# Fitting a helical minibinder to a DUF4332 domain-containing protein

A surface that mixes charged, polar and nonpolar groups poses a difficult chemical problem. A binder must cover the hydrocarbon, offer partners to polar groups that lose their water, and avoid bringing like charges together. The site considered here, on a DUF4332 domain-containing protein from Cyanophyceae, presents all of these demands to a 63-residue minibinder.

Target sequence: MKFSTTSQTCSSLNFPIDQLPALSTEDCQKLKDHAITNTCTLLQKAGRNKAQKEELAIALGVRFQLLTKWIAFADLARIPAVGCQHCGVIVHSGIVSVEQLAQTPLDKLHKQIMRLQVQNFNRADLCPDIGEMSIWIKQAQQLMTKKIRAVI

Starting binder sequence: QYSAEPVLKYLARLLAMLEEIMEKLKKEGKEEKYKRVKDFYEELKDMMQLHKDLAEMYAKMNQ

The predicted pose of the binder on its target:
Amino acid sequence: MKFSTTSQTCSSLNFPIDQLPALSTEDCQKLKDHAITNTCTLLQKAGRNKAQKEELAIALGVRFQLLTKWIAFADLARIPAVGCQHCGVIVHSGIVSVEQLAQTPLDKLHKQIMRLQVQNFNRADLCPDIGEMSIWIKQAQQLMTKKIRAVI
Amino acid sequence: QYSAEPVLKYLARLLAMLEEIMEKLKKEGKEEKYKRVKDFYEELKDMMQLHKDLAEMYAKMNQ
Repeated sequence: MKFSTTSQTCSSLNFPIDQLPALSTEDCQKLKDHAITNTCTLLQKAGRNKAQKEELAIALGVRFQLLTKWIAFADLARIPAVGCQHCGVIVHSGIVSVEQLAQTPLDKLHKQIMRLQVQNFNRADLCPDIGEMSIWIKQAQQLMTKKIRAVI
Repeated sequence: QYSAEPVLKYLARLLAMLEEIMEKLKKEGKEEKYKRVKDFYEELKDMMQLHKDLAEMYAKMNQ
């Protein structure tokens, strides 16, 4: 869905594909060899359903589970306050889409991310604060509202 | 302990709302808008099914 006539993603971010977290050099090259050089193109080629994503995984020669992780990164990175900086921690907390994040209670999101950062990195001081997480949820909701309003 | 249930409930409510809108548009003969809303309705159904499939995948990964 288009947000404006002057930009394909005016309220959505688009990143070079190599900015996705934990993308190996080999996997990055596989994506680039299939003309997937940015996050918006990944989302476009992934299509709408599981079968389309399975076809892409086969074409890329990557495991389906790994591709779904990259798709989740790319989808969440569309959120301005999230970008490629925060999409990783959000996915690792169990949230794989903008629509899912938009429906996540703030207290649950905060608890899950704090647990992840303390247990795995012992760096609570690097955890985004609850105010930042509130903005992520609000912007996810705004993306959903814009999409709905544009259709109806 | 994270689940897809909140997003599935939200999407189900949105589908019900779109069904009412589509019925009204059909009665009013607004074919172009009906087709646009129908396409979004089908997109949401695909989205719901994808979340169900991913929830199953997550459940198997945690066994």

The binder's first helix lies against target Glu99, Gln100 and Gln103 and continues toward the nonpolar Ile148 and Ile152. Its second helix runs back from that patch, past target Lys147, Arg48, Glu99, Lys50 and Lys53, to Phe64 and Gln65.

All structures and binding effects described here come from computation, not experiment. Each mutant is compared with the baseline, meaning the best design so far.

## 1. S3N

The S3N mutant is predicted to bind better than the starting design. Ser3, in the binder's N-terminal loop, only grazes target Gln100, while asparagine lightly touches both Gln100 and Lys108. Its longer amide side chain may suit these polar neighbors, but such faint contacts do not explain the gain. S3N enters the baseline.

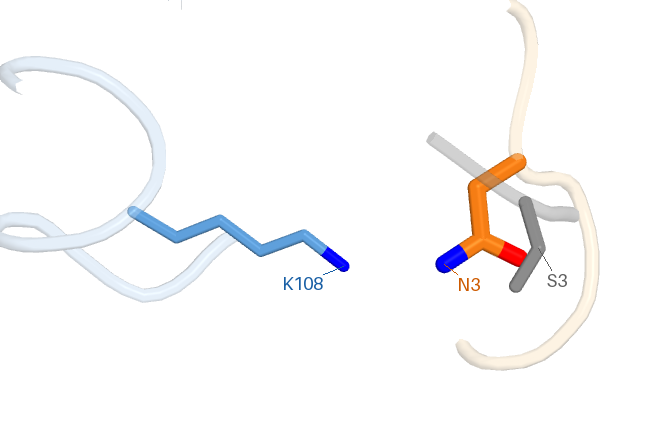
S3N beside target Lys108, with the old side chain in gray, the new one in orange and the target in blue. Each close-up shows one of several predicted models, with close polar atoms joined by dashes; the discussion ignores those that don't recur across predictions.

## 2. M47D

For M47D, in the second helix, the predicted effect is negative. Methionine rests against target Glu99 without adding charge. Aspartate puts a carboxylate near that of the glutamate, and binder Asp46 also loses its packing against target Arg48. Repulsion is the likely cause, and Met47 stays.

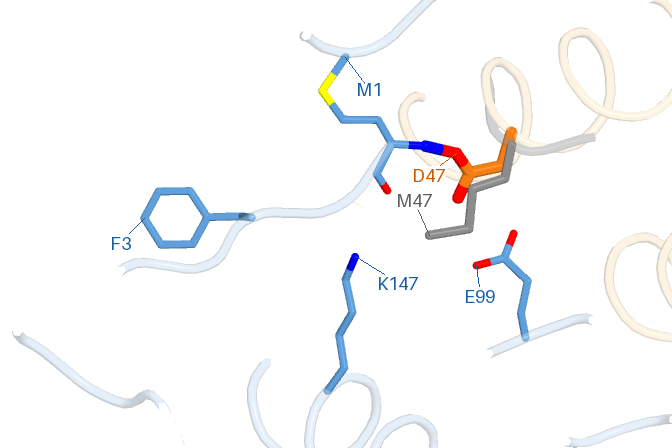
M47D with target Met1, Phe3, Glu99 and Lys147.

## 3. L50Y

With L50Y, the design is predicted to bind better. At this second-helix position, both leucine and tyrosine lie against target Lys50 and Lys53. Because the partners are unchanged, the benefit may come from tyrosine's mixed character: lysine has a hydrocarbon stem and a charged tip, and tyrosine offers both a flat ring and a polar hydroxyl. The baseline becomes S3N/L50Y.

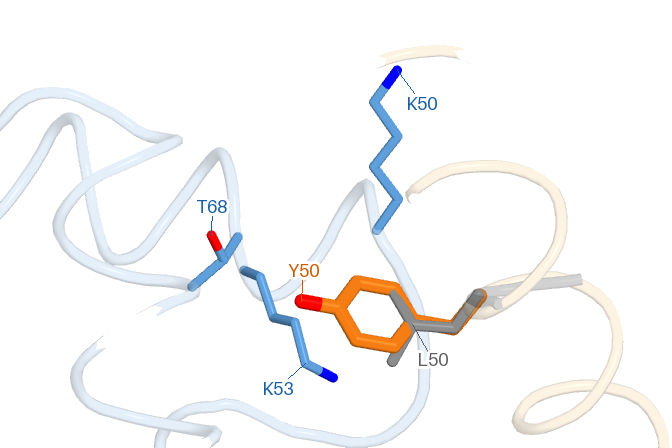
L50Y with target Lys50, Lys53 and Thr68.

## 4. Y2F

Y2F leaves predicted binding about the same. In the baseline, this loop tyrosine contacts target Val96. Phenylalanine, lacking the hydroxyl, settles instead among target Ser93, Gly94, Ile95, Thr104, Lys108 and Gln112, while binder Leu54 picks up Val96. A wider set of neighbors does not necessarily make a better interface, and Tyr2 is retained.

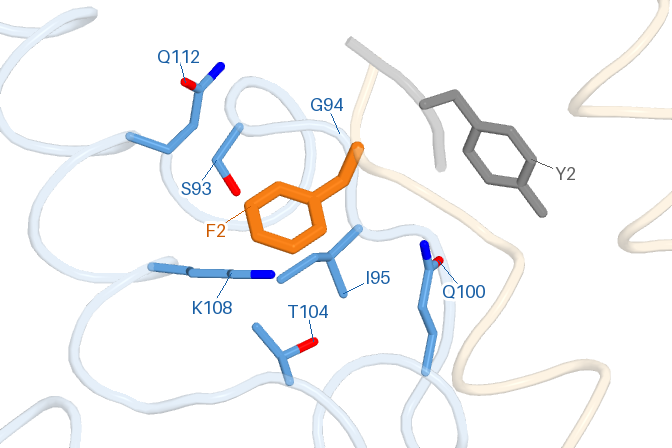
Y2F with target Ser93, Gly94, Ile95, Gln100, Thr104, Lys108 and Gln112.

## 5. Y50R

The predicted effect of Y50R is strongly negative. Arginine gives up tyrosine's packing against target Lys50 and Lys53 and forms a hydrogen bond to the backbone of target Val96.

The disturbance spreads along the binder. Asp46 loses its salt bridge to target Arg48, Asp53 leaves target Lys50, and His51 loses its hydrogen bond to target Glu99, although it gains contact with Gln100. A positive side chain plausibly turns away from the lysines and unsettles its neighbors in doing so. The baseline keeps Tyr50.

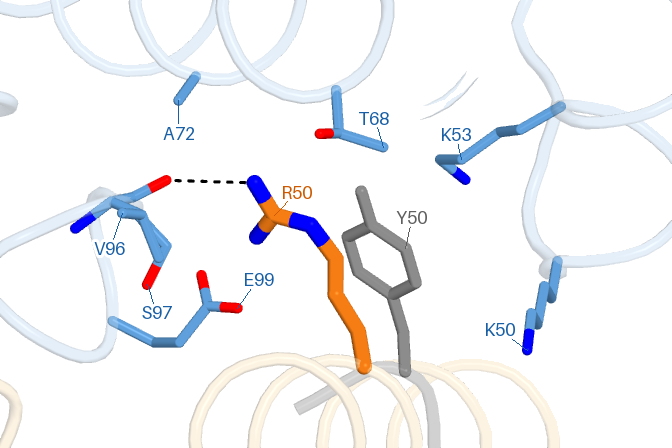
Y50R with target Lys50, Lys53, Val96, Ser97 and Glu99.

## 6. Y10Q

The Y10Q mutant, altered in the first helix, is predicted to bind worse. Tyrosine and glutamine both lie against target Gln103, so the contacts alone do not account for the loss. A broad, rigid ring may cover this surface more effectively than a flexible amide. Tyr10 stays.

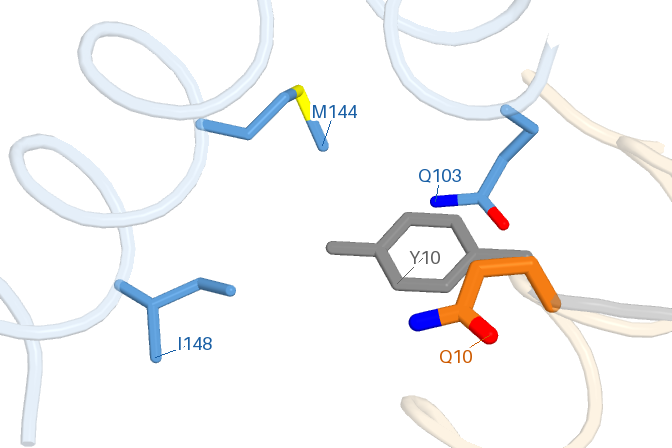
Y10Q with target Gln103, Met144 and Ile148.

## 7. E42A

E42A has an essentially neutral predicted effect. Glu42, on the second helix, makes only glancing contact with target Arg48. In the mutant, residue 42 forms a hydrogen bond to that arginine through its backbone. The glutamate side chain apparently contributes little despite the nearby positive charge, but its removal brings no clear gain and is not carried forward.

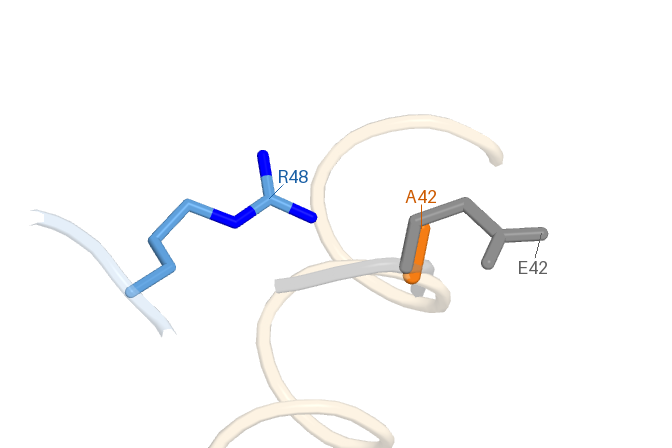
E42A with target Arg48.

## 8. Y50N

The Y50N mutant is predicted to bind about as well as the baseline. Packing against target Lys50 and Lys53 gives way to a hydrogen bond with the backbone of target Arg48, and binder His51 gains contact with target Gln100. These interactions may compensate for the missing ring, so the position does not appear to require an aromatic residue. Tyr50 remains.

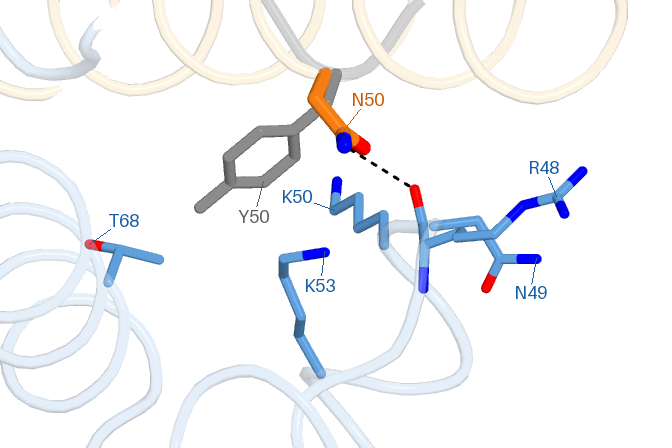
Y50N with target Arg48, Asn49, Lys50, Lys53 and Thr68.

## 9. Y50W

Y50W makes little difference to predicted binding. Tryptophan keeps the contacts with target Lys50 and Lys53 and extends to Phe64 and Thr68, but binder Leu54 loses its own contact with Thr68. The larger ring may partly take over surface that was already covered, and it is not adopted.

Tyrosine, asparagine and tryptophan are all uncharged yet able to form hydrogen bonds. That combination may be what separates them from leucine and arginine here.

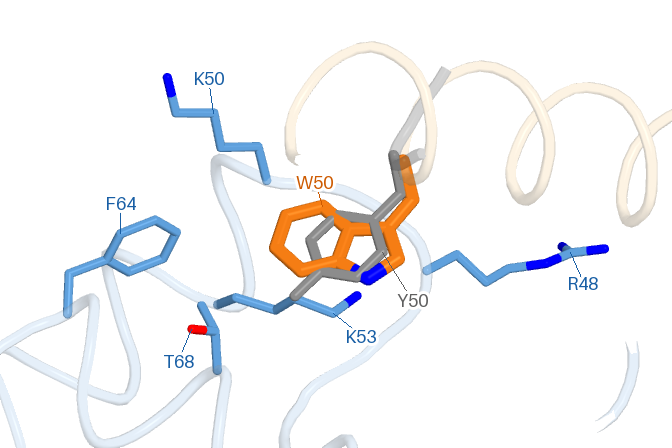
Y50W with target Arg48, Lys50, Lys53, Phe64 and Thr68.

## 10. D46E

For D46E, in the second helix, the predicted effect is negligible. Both acids lie against target Arg48 and form a salt bridge with it. The long, flexible arginine can probably accommodate the extra methylene group of glutamate. The baseline retains Asp46.

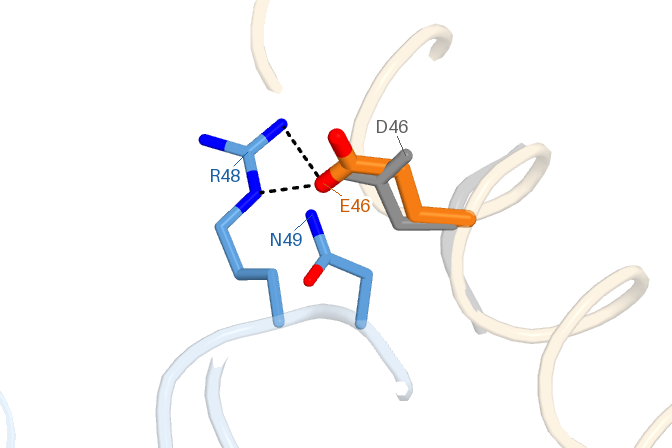
D46E with target Arg48 and Asn49.

## 11. H51D

With H51D, the design is predicted to bind much worse. His51, on the second helix, forms hydrogen bonds to target Ser97 and Glu99. Aspartate loses these and places a negative charge close to Glu99, probably turning a favorable pairing into a repulsive one. New contacts from binder Leu54 and Tyr58 to target Val96 do not make up the difference, and His51 stays.

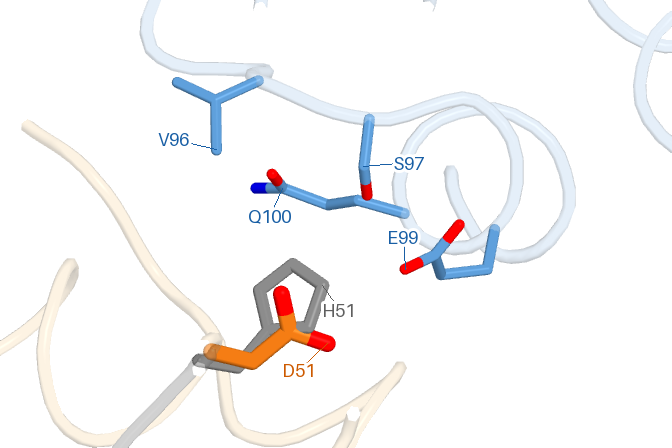
H51D with target Val96, Ser97, Glu99 and Gln100.

## 12. M47R

Predicted binding is roughly unchanged by M47R. Arginine replaces methionine's packing against target Glu99 with a salt bridge, and binder Arg36 gains contact with target Val151. However, the salt bridge between binder Glu43 and target Lys147 disappears. The gains and losses may cancel, especially since charged groups must shed water to pair. Met47 is kept.

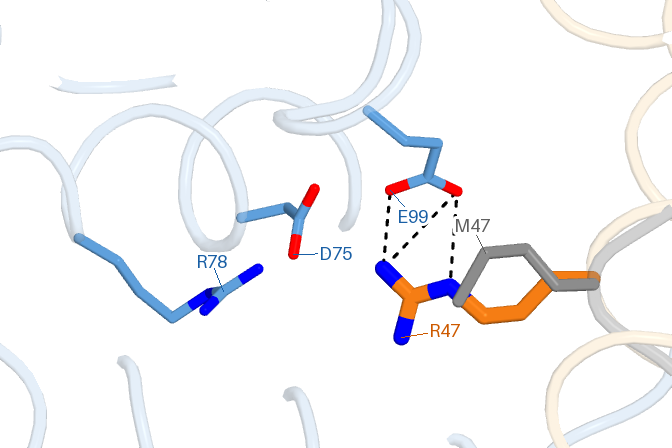
M47R with target Asp75, Arg78 and Glu99.

## 13. M61Q

M61Q, near the end of the second helix, is predicted to be about neutral. Methionine leans against target Gln65, whereas glutamine forms a hydrogen bond with it. Both amides could also bond to water, which may leave little net benefit in pairing them. The baseline is unchanged.

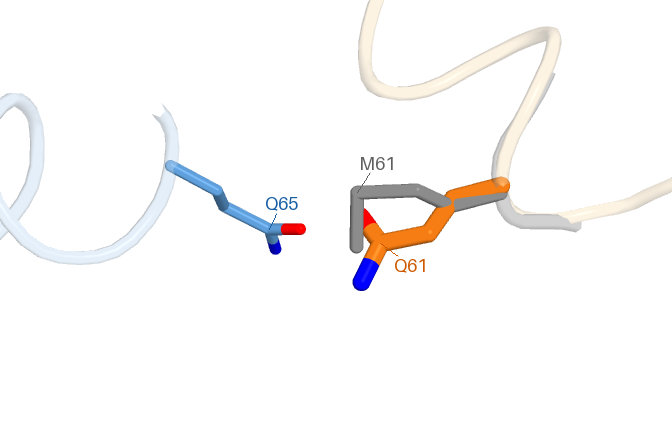
M61Q with target Gln65.

## 14. V7H

The substitution V7H has a negative predicted effect. Val7, in the first helix, fits against target Glu99 and Gln100. Histidine contacts Gln100 and Gln103 instead, and binder Tyr2 loses contact with target Val96. The bulkier, more polar ring may fit poorly here and displace the adjoining loop. Val7 remains.

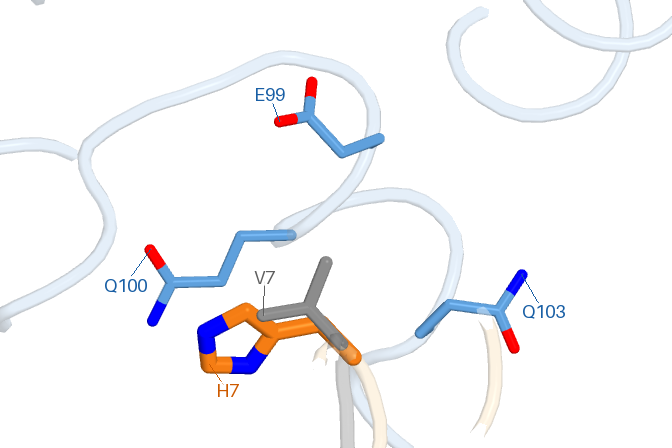
V7H with target Glu99, Gln100 and Gln103.

## 15. Y10T

Y10T yields a mutant predicted to bind worse. Threonine keeps contact with target Gln103 and even adds a hydrogen bond to it. Elsewhere, binder Asp46 loses its salt bridge to target Arg48, and binder His51 loses its hydrogen bond to target Glu99. Together with Y10Q, this suggests that a smaller polar group cannot replace the bulk or shape of Tyr10, which is retained.

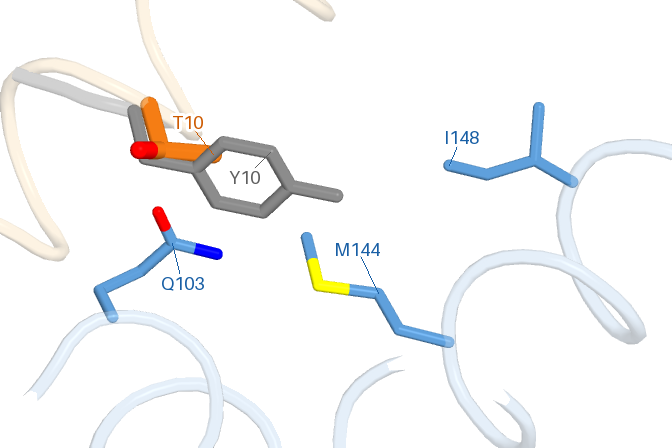
Y10T with target Gln103, Met144 and Ile148.

## 16. L18Y

For L18Y, in the first helix, the predicted effect is negative. Leucine only brushes target Ile152, while tyrosine reaches the backbone of target Ile148 to form a hydrogen bond. At the same time, target Ile152 loses its packing with binder Ile21 and its backbone hydrogen bond to binder Lys33. Making room for the ring seems to cost more than the new bond returns, and Leu18 stays.

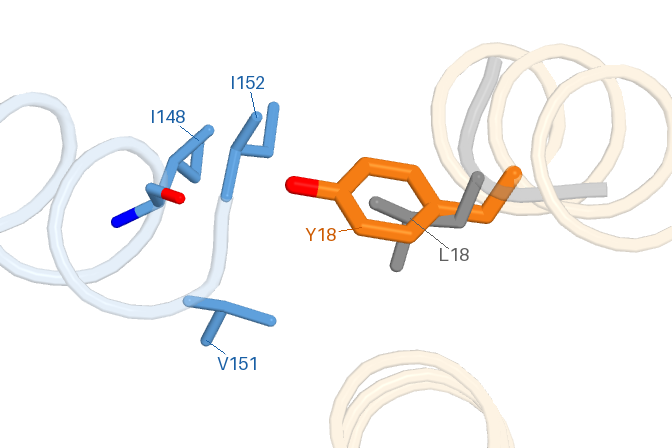
L18Y with target Ile148, Val151 and Ile152.

## 17. E42Y

The E42Y mutant is predicted to bind much like the baseline. Tyrosine, like glutamate, scarcely reaches target Arg48. With alanine also tolerated, this side chain appears peripheral to the interface. The substitution is not kept.

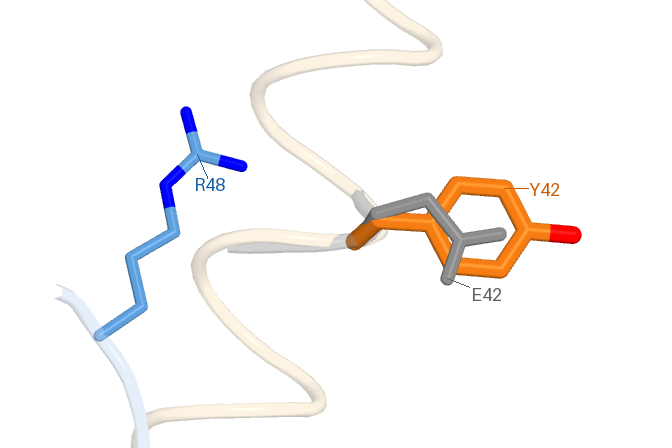
E42Y with target Arg48.

## What the target wants from a binder

The best design is S3N/L50Y. It is predicted to bind far better than the starting design, and its interface is modelled with confidence.

Final binder sequence: QYNAEPVLKYLARLLAMLEEIMEKLKKEGKEEKYKRVKDFYEELKDMMQYHKDLAEMYAKMNQ

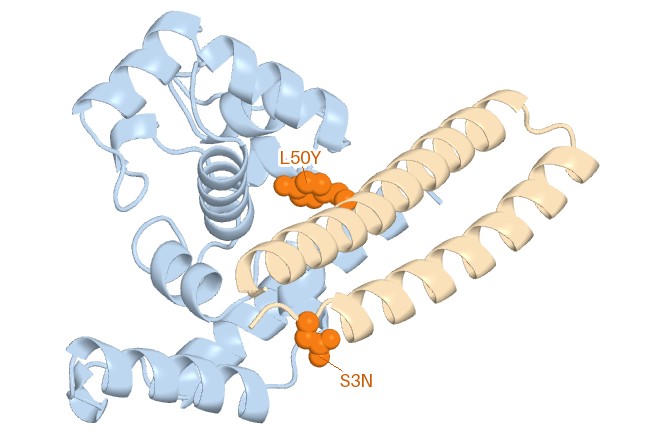
The final complex, with the target in pale blue, the binder in pale orange and the S3N/L50Y side chains as orange spheres.

The predictions favor a second helix that respects the target's pattern of charge. Binder position 51 suits histidine, which bonds to target Ser97 and Glu99, and position 47 accepts methionine or arginine. Aspartate is disfavored at both, probably because of Glu99. Binder position 46 can use either acid to pair with target Arg48. Position 50, beside target Lys50 and Lys53, does best with an uncharged side chain bearing a polar group (tyrosine, tryptophan or asparagine), while arginine is strongly disfavored.

Toward the binder's N-terminus, the predictions favor asparagine over serine at position 3, compact valine over histidine at 7, and tyrosine over smaller polar residues at 10. Binder Leu14, Ile21, Val37 and Phe40 cover the target's nonpolar patch of Ile148, Val151 and Ile152. Their role is inferred from the modelled contacts alone, though a bulky tyrosine at nearby position 18 is disfavored. Binder positions 2, 42 and 61 tolerate the substitutions tried.

Overall, the predictions favor keeping like charges apart and preserving the existing fit. An added hydrogen bond or salt bridge offers little when it displaces interactions already in place.